Mutations in an antibody Fv directed at a Tissierellia anti-sigma factor antagonist

The target is an anti-sigma factor antagonist from Tissierellia: MELKVDLRREEETLFVDLQGDLDINSNKELKEKVNSAQGVKKIIINCENLSYVDSTGLGAFISIYKNIKEKGEGLVIRGLKPHIKKIFLITDLDKVFEIEE

The starting binder is an antibody Fv: VH: QVQLVQSGAEVKKPGSSVKVSCKASGGTDDDLIESWVRQAPGQGLEYLGWIITDLNLAKYNEKFKGRVTITADKSTSTAYMELSSLRSEDTAVYYCARDNIEDILFPRLDYWGQGTMVTVSS VL: DVVMTQSPLSLPVTLGQPASISCRSSQSFVDFFGFTYEYWFQQRPGQSPRRLIYKESNLLSGVPDRFSGSGSGTDFTLKISRVEAEDVGVYYCMQTHFIQATFGQGTKLEIK

Co-folded model of the target and the binder:
């Protein structure tokens, strides 16, 4: 399933809604869309409809985190499905990223 | 291609610590995982652990937990492995290894440093 | 704890003949993405190891096509169709089980 990336901006917060598969085919588009946004100090990524993530997809989350951490309030990841959240727990990325329900 | 150059050989006494460096050059900014492997004289390869260099997030082989610390300095493109409470059985060549692609969670050990001999003797 | 067991540990081969090395994992591993990551490394005398990639992974450029890998579940095999003098060394299998890796004991390949 192709990744759908919807962006919405409220002041200095960028809301990112993900739907589908974040993988080798889609990770670059996500990085480019999010990291190119100007004047952003906080990013909130809604993963409620994110079906699949591979290792290149995790690389996209890391790239976004690195970019926004230098600029302000950082990255919040919301709504991870249990099978995807398990990847974050095993890698200890849940201790790096702020993860919400 | 990535080139990994390690610090020189060390002779250490039991109970002390050693810190081996691994400087990367010639690669891209997408090198995210660096692994450490050792080889005792005449023995096979043993995996110690790894680090996501940009996050300074390290994971260790349970066998070495508590004695191994892996760190990275992004500004110098250098990673470090420190082994504490040295014993004679820690005598080995220590290697760093790294991937040249974006597969960040499955270390494949594409490129290896030249190795650093650490000798632990009284 | 995962254990990787190689057989044989010593493999004398006549030049030009085939060679086969087996590796067995104590556990079947499938990552979160449904893939098994099993690797083979070659260490020539006095050198650092180098990776050979087989099945379900990208093949590293420069590995001769006389090398091939196969396997499923817990049993994996490295084959050399025609052994050359440059193939002398120790061969290690490795399995990653997401964030960690385990090597086999090594197989020393020698020319008779």
């Amino acid at each position: 399933m192709e990744l759908k990336v919807d962006l919405r901006r409220e002041e200095e917060t960028l809301f990112v809604d993900l739907q589908g598969d974040l993988d080798i085919n889609s990770n670059k588009e996500l990085k480019e869309k999010v990291n190119s946004a100007q004047g952003v100090k906080k990013i909130i990524i809604n993963c409620e409809n994110l079906s699949y993530v591979d290792s290149t997809g995790l690389g996209a989350f890391i790239s976004i985190y690195k970019n926004i951490k230098e600029k302000g309030e950082g990255l919040v990841i919301r709504g991870l499905k249990p099978h995807i959240k398990k990847i974050f727990l095993i890698t200890d990325l849940d201790k790096v990223f702020e993860i919400e329900e | 291609q990535v080139q990994l150059v390690q610090s020189g050989a060390e002779v250490k006494k039991p109970g002390s610590s050693v810190k081996v460096s691994c400087k990367a050059s010639g690669g891209t900014d997408d090198d995210l995982i660096e692994s450490w492997v050792r080889q005792a004289p005449g023995q096979g390869l043993e995996y110690l652990g790894w680090i996501i260099t940009d996050l300074n997030l390290a994971k260790y082989n349970e066998k070495f937990k508590g004695r191994v610390t892996i760190t990275a300095d992004k500004s110098t493109s250098t990673a470090y492995m420190e082994l504490s409470s040295l014993r004679s059985e820690d005598t080995a060549v220590y290697y760093c290894a790294r991937d040249n692609i974006e597969d960040i969670l499955f270390p494949r050990l594409d490129y290896w440093g030249q190795g650093t001999m650490v000798t632990v003797s009284s | 704890d995962v254990v990787m067991t190689q057989s044989p540990l010593s493999l004398p081969v006549t030049l030009g003949q085939p060679a086969s090395i087996s590796c067995r994992s104590s556990q079947s591993f499938v990552d979160f993405f449904g893939f098994t990551y099993e690797y083979w490394f070659q260490q020539r005398p006095g050198q650092s190891p180098r990776r050979l990639i087989y099945k379900e992974s990208n093949l590293l450029s420069g590995v001769p096509d006389r090398f091939s890998g196969s396997g499923s579940g817990t049993d994996f095999t490295l084959k050399i169709s025609r052994v050359e003098a440059e193939d002398v060394g120790v061969y290690y299998c490795m399995q990653t089980h997401f964030i960690q890796a385990t090597f086999g004991q090594g197989t020393k390949l020698e020319i008779k």

Numbering is sequential along each chain. Antibody residues are marked VH or VL, and unmarked residues belong to the target. All structures here are predictions, and every outcome is computed from them rather than measured.

The site combines a largely hydrophobic helical surface, including Leu58, Ile62, Ile87, Ile90, Leu93 and Val96, with a more polar stretch from Ser51 to Thr56, where a loop enters a helix. In the starting model, VH Leu55 and VH Leu57 of CDR-H2 cover the region around Ile62, Leu93 and Val96, flanked by salt bridges from VH Asp54 to Lys66 and VH Lys59 to Asp92. CDR-H3 gathers around Ser55, while CDR-L1 and CDR-L3 meet over Ile87 and Ile90. Each mutant is made from, and compared with, the best design so far.

1. The mutant combining VH F106L with VL D31H and F33D ranks about the same as the starting design, which is retained. In CDR-L1, VL Phe33 lies against Tyr52, Val53, Asp54 and Ile87, whereas aspartate only grazes the polar stretch. VH residue 106 loses Ser55, which VL His31 just reaches. Meanwhile, VH Asp103 gains a main-chain hydrogen bond with Thr56 and VH Leu105 meets Ile62, possibly offsetting the lost aromatic packing.

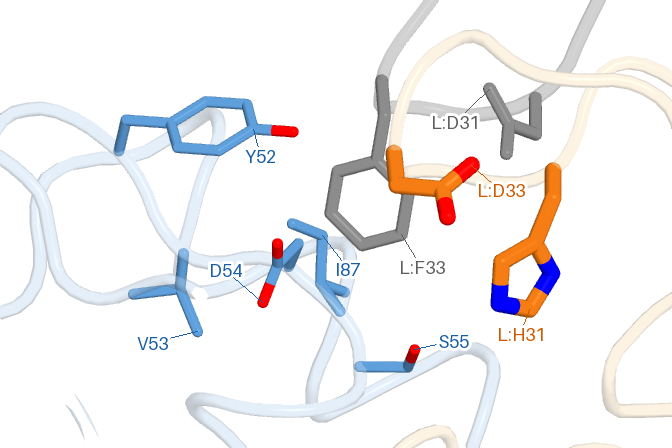
VL F33D and D31H beside Tyr52, Val53, Asp54, Ser55 and Ile87, with old side chains gray, new ones orange and target residues blue. In every panel, a dashed line is a polar contact in that particular model; the text follows the consensus of the predictions, so the two can differ.

2. Together, VH L105I and VL F33Y and F98D are predicted to be beneficial. VL Tyr33 keeps a ring against Tyr52, reaches His83 and hydrogen-bonds to the Ser51 backbone, suggesting that a polar aromatic suits this edge of the site. VH Ile105 preserves the contacts with Ser55 and Leu58, while VL Asp98 in CDR-L3 gives up close packing against Ile87, Ile90 and Thr91. No mutation can be credited alone, and all three are carried forward.

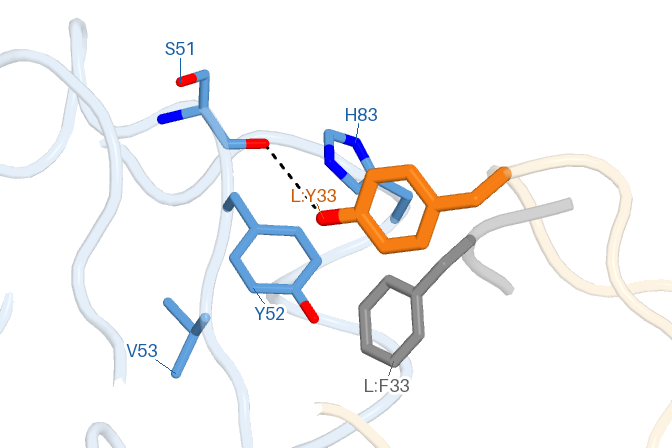
VL F33Y with Ser51, Tyr52, Val53 and His83, the two designs superposed.

3. Pairing VH I105D with VL Y33L gives a poorer predicted binder. Aspartate in CDR-H3 loses the isoleucine's hold on Ser55 and Leu58, plausibly because a charge is ill suited to the nonpolar Leu58. VL Leu33 still meets Tyr52 but loses His83 and the bond to Ser51. A new contact between VH Ile52 and Ile62 apparently cannot compensate.

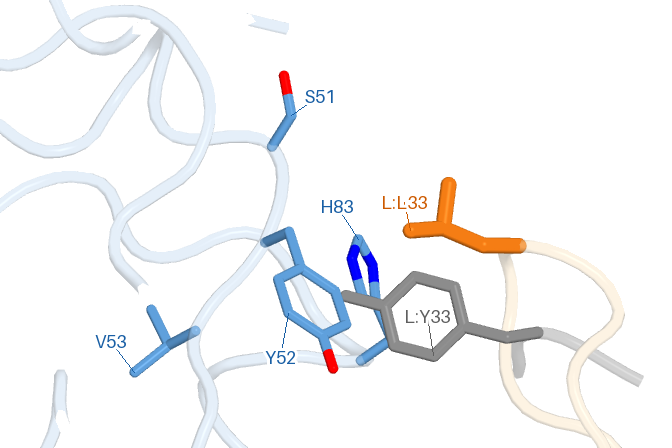
VL Y33L beside Ser51, Tyr52, Val53 and His83.

4. With VH L32V and I105L plus VL Y33L and I99T, the design ranks worse. In CDR-H1, the shorter VH Val32 loses Gly59. VH Leu105 keeps Leu58 but exchanges Ser55 for Thr91, and VL Thr99 moves from Ile90 to Thr91. VL Leu33 replaces the tyrosine's contacts with a backbone hydrogen bond to Tyr52 and packing against Asp54. Because the whole pose shifts, also bringing VH Asp31 into a salt bridge with Lys66, the cause is hard to localize.

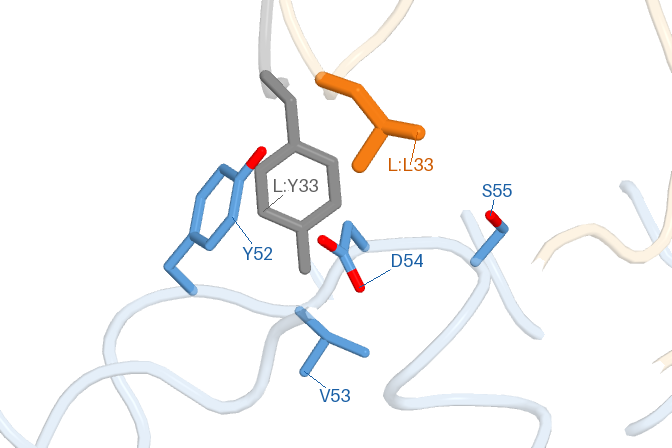
VL Y33L with Tyr52, Val53, Asp54 and Ser55, the two designs superposed.

5. The combination of VH D30T, I52V and D103T is predicted to be harmful. VH Thr30 gains contact with Thr56, and VH Thr103 remains as peripheral as the aspartate it replaces. The clearest loss is in CDR-H2, where VH Ile52 rests on Leu93 but valine merely brushes Ile62. The extra carbon of isoleucine may help it reach this hydrophobic patch.

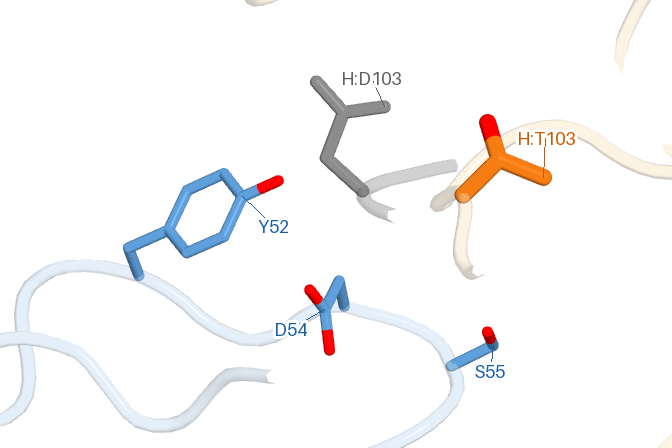
VH D103T beside Tyr52, Asp54 and Ser55.

6. A mutant carrying VH L55Y, D103L and I104L is expected to be a far weaker binder. It cannot be placed reliably on the target, so its contacts are unknown. Beforehand, the two CDR-H3 residues make only marginal contact, whereas VH Leu55 nestles among Ile62, Tyr65 and Val96. Tyrosine may be too bulky there, although a change in CDR-H3 shape could also contribute.

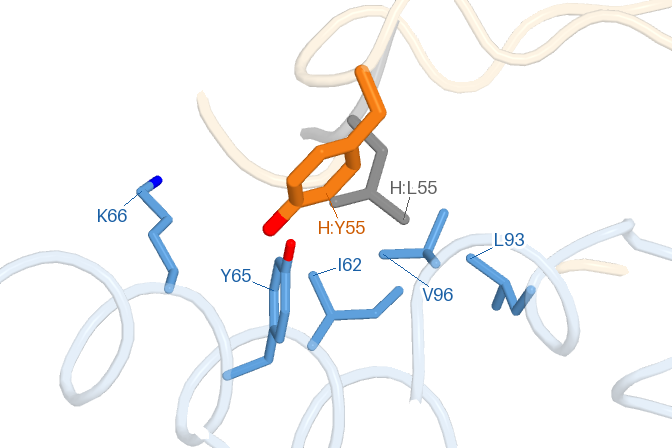
VH L55Y with Ile62, Tyr65, Lys66, Leu93 and Val96.

7. Introducing VH D99G and E102P yields a better predicted binder. VH Glu102 only skims Asp54 and Ser55, while proline settles against Ile24 and Thr56. VH residue 99 has no stable target contact in either form, and elsewhere VL Asp98 gains a salt bridge with Lys86. Glycine and proline may reshape CDR-H3, and removing negative charge near Asp54 may ease repulsion. Both mutations are kept.

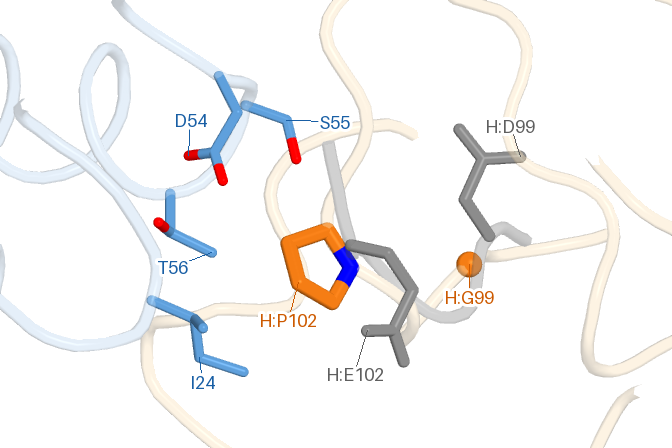
VH E102P and D99G with Ile24, Asp54, Ser55 and Thr56.

8. The set VH L32V and I104D with VL D98Y and I99T is predicted to be deleterious. VH Val32 loses the leucine's contacts with Ser55, Leu58 and Gly59, and VL Thr99 keeps Thr91 but releases Ile90. VL Tyr98 trades the Lys86 salt bridge for packing against Ile87 and Ile90, while VH Asp104 hydrogen-bonds to Ser55. The antibody also moves, separating VH Asp30 from Thr56, VH Trp50 from Thr91 and VH Ile52 from Leu93. These scattered losses seem to outweigh the gains.

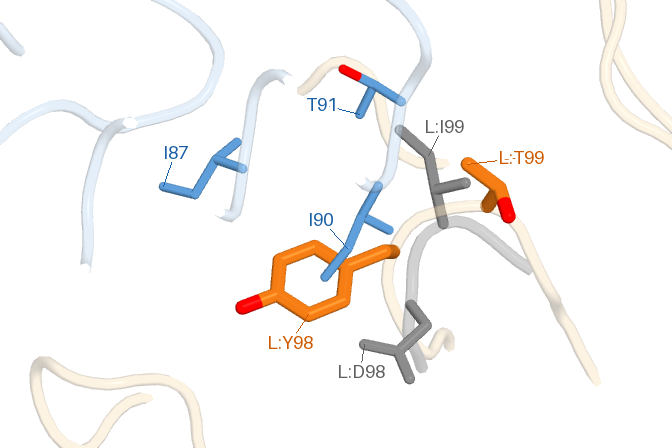
VL D98Y and I99T with Ile87, Ile90 and Thr91, the two designs superposed.

9. The double mutant VH T28S and P102D ranks worse. VH residue 28 makes no lasting target contact before or after, which points toward the CDR-H3 mutation. VH Asp102 loses the proline's packing against Ile24 and Thr56. Like the earlier glutamate, it engages the target poorly, consistent with a preference here for a compact, uncharged ring.

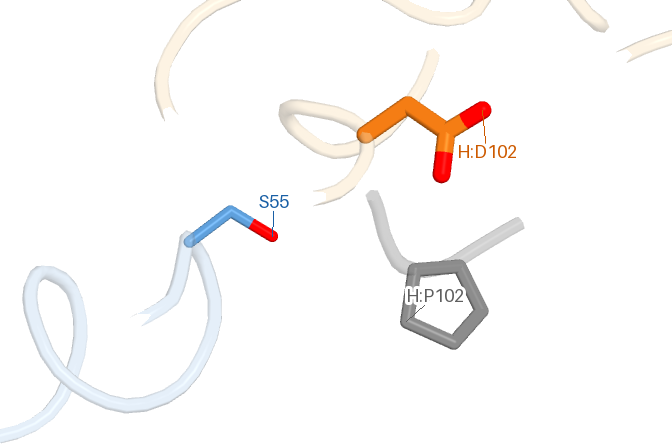
VH P102D with Ser55, the two designs superposed.

10. Combining VH D30N, L32N and D103S with VL Y33S produces a much poorer predicted binder. No dependable pose emerges, so only the former contacts offer clues. VH Asp30 meets Thr56, VH Leu32 covers Ser55, Leu58 and Gly59, and VH Asp103 shares a main-chain hydrogen bond with Ser55. VL Tyr33 engages Ser51, Tyr52 and His83. Small polar replacements for leucine and tyrosine probably remove packing in two places at once.

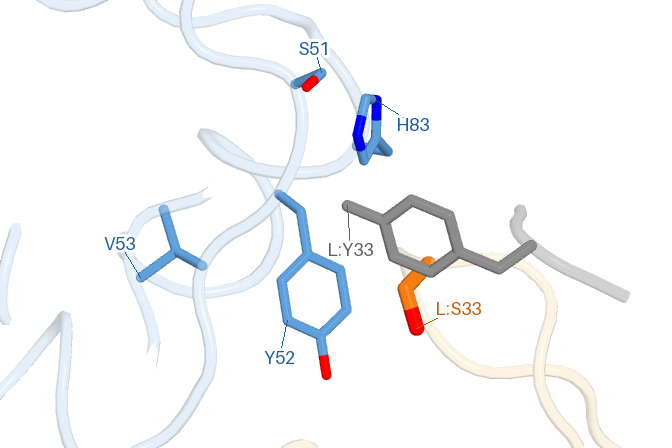
VL Y33S with Ser51, Tyr52, Val53 and His83, the two designs superposed.

11. A weaker binder is expected from VH I52L, D54E and D103K. VH Leu52 retains Leu93, and the longer VH Glu54 forms a salt bridge with Lys66. However, VH Lys103 loses the main-chain bond to Ser55 and forms no salt bridge with nearby Asp54. The links from VH Pro102 to Ile24, VL Tyr33 to Ser51 and VL Asp98 to Lys86 also disappear, though VL Tyr33 gains a bond to Val53. Complementary charge appears insufficient to offset this rearrangement.

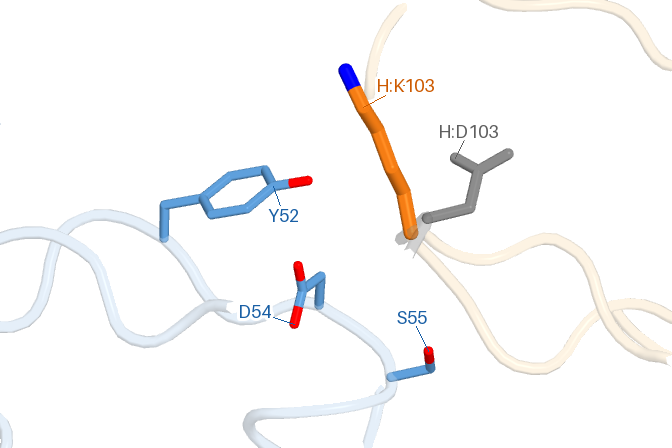
VH D103K beside Tyr52, Asp54 and Ser55.

12. Jointly, VH D103P and I104S and VL V30D and F35N are predicted to be helpful. VH Pro103 exchanges the Ser55 bond for packing against Ile24, Asp54 and Thr56, taking over Ile24 from VH Pro102, while VH Asn100 now hydrogen-bonds to Ser55. VH Ser104 remains marginal. Neither mutated VL residue holds the target, although VL Phe32 gains Lys86 and Ile87 and VL Tyr33 loses its Ser51 bond. A stiffer, less acidic CDR-H3 is a plausible explanation, but indirect VL effects cannot be excluded. All four mutations enter the best design so far.

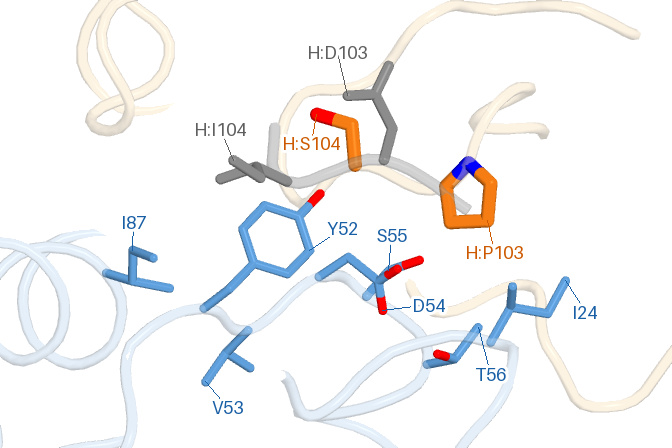
VH D103P and I104S with Ile24, Tyr52 through Thr56, and Ile87.

13. The pair VH L32Q and N100Q ranks far worse. VH Gln32 lies against Ile62 instead of Ser55 and Leu58, and VH Gln100, only one methylene longer than asparagine, loses the hydrogen bond to Ser55. Both mutations withdraw contacts from the start of the same helix, suggesting that the fit around Ser55 is sensitive to side-chain length and polarity.

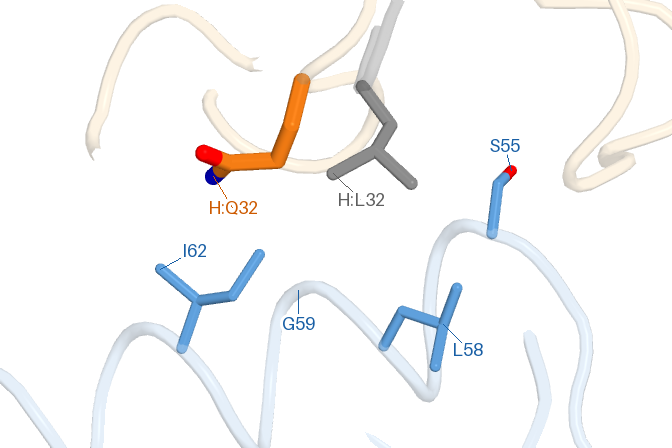
VH L32Q with Ser55, Leu58, Gly59 and Ile62.

14. Taken together, VH S104L and VL Y33F, E56I and D98A are predicted to be strongly deleterious. The model offers no trustworthy arrangement of the complex. Of the original residues, only VL Tyr33 is well engaged, contacting Tyr52, His83 and Ile87 and hydrogen-bonding to the Val53 backbone. Phenylalanine lacks its hydroxyl, but the starting design docks with phenylalanine here, so this loss does not readily explain so large a decline.

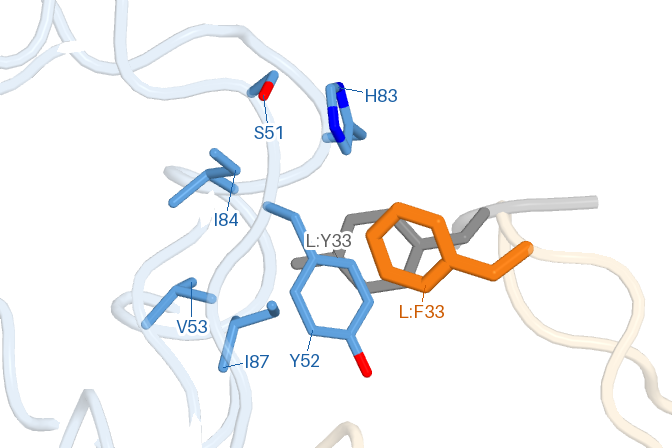
VL Y33F with Ser51, Tyr52, Val53, His83, Ile84 and Ile87.

15. With VH K59L, N100S and P103Q, the antibody is expected to be a much weaker binder. Its placement is uncertain, but each mutation replaces an interacting residue. Leucine cannot reproduce a side-chain hydrogen bond from VH Lys59 to the Ile90 backbone, and serine may be too short to reach Ser55. Glutamine removes the rigid ring that sits against Ile24, Asp54 and Thr56.

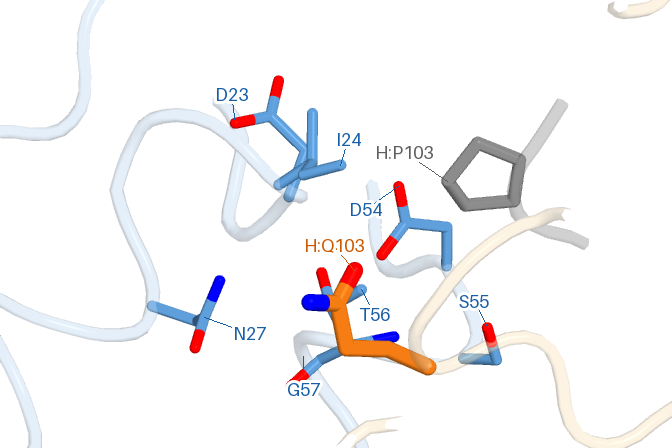
VH P103Q with Ile24, Asp54, Ser55, Thr56 and neighboring residues, the two designs superposed.

16. The mutant bearing VH L57V and S104R with VL Y33V ranks far worse, and no reliable complex is predicted. Shortening VH Leu57 may cost its contact with Asp92, and VL Val33 offers neither the ring nor the hydroxyl of tyrosine. Arginine could in principle pair with Asp54, but it may instead crowd a position where serine lightly touches Asp54 and Ser55.

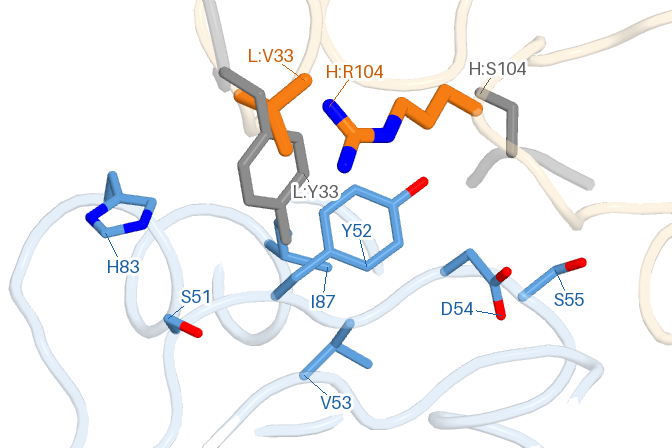
VL Y33V and VH S104R with Ser51 through Ser55, His83 and Ile87, the two designs superposed.

The best design overall is mutant 12, which ranks far better than the start. It carries VH D99G, E102P, D103P, I104S and L105I with VL V30D, F33Y, F35N and F98D, and its interface is predicted with confidence.

Its sequence is: VH: QVQLVQSGAEVKKPGSSVKVSCKASGGTDDDLIESWVRQAPGQGLEYLGWIITDLNLAKYNEKFKGRVTITADKSTSTAYMELSSLRSEDTAVYYCARGNIPPSIFPRLDYWGQGTMVTVSS VL: DVVMTQSPLSLPVTLGQPASISCRSSQSFDDFYGNTYEYWFQQRPGQSPRRLIYKESNLLSGVPDRFSGSGSGTDFTLKISRVEAEDVGVYYCMQTHDIQATFGQGTKLEIK

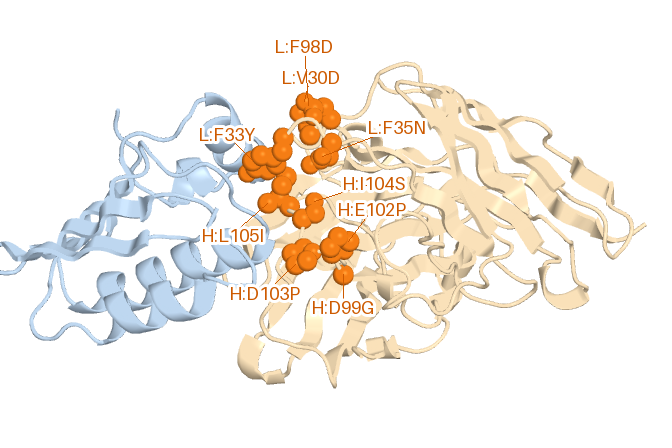
The final complex, with the target pale blue, the binder pale orange and side chains that differ from the start as orange spheres.

Against this target, the predictions favor hydrophobic side chains across the helices: VH Leu32 and VH Ile105 at Leu58, VH Leu55 among Ile62, Tyr65 and Val96, VH Ile52 at Leu93, VH Trp50 at Thr91, and VL Phe32 and VL Ile99 around Ile90. Along the polar stretch, they favor prolines at VH 102 and 103, an asparagine at VH 100 that hydrogen-bonds to Ser55, and a tyrosine at VL 33 that combines aromatic packing with a bond to the target backbone. VH Lys59 supplies another such bond at Ile90.

The predictions disfavor shortening the hydrophobic residues or making them polar, enlarging VH Leu55, replacing VL Tyr33, and placing an acid at VH 102 or either charge at VH 103. An added salt bridge does not appear to repay lost contacts elsewhere. Because every mutant combines several mutations, these preferences at individual positions remain inferences.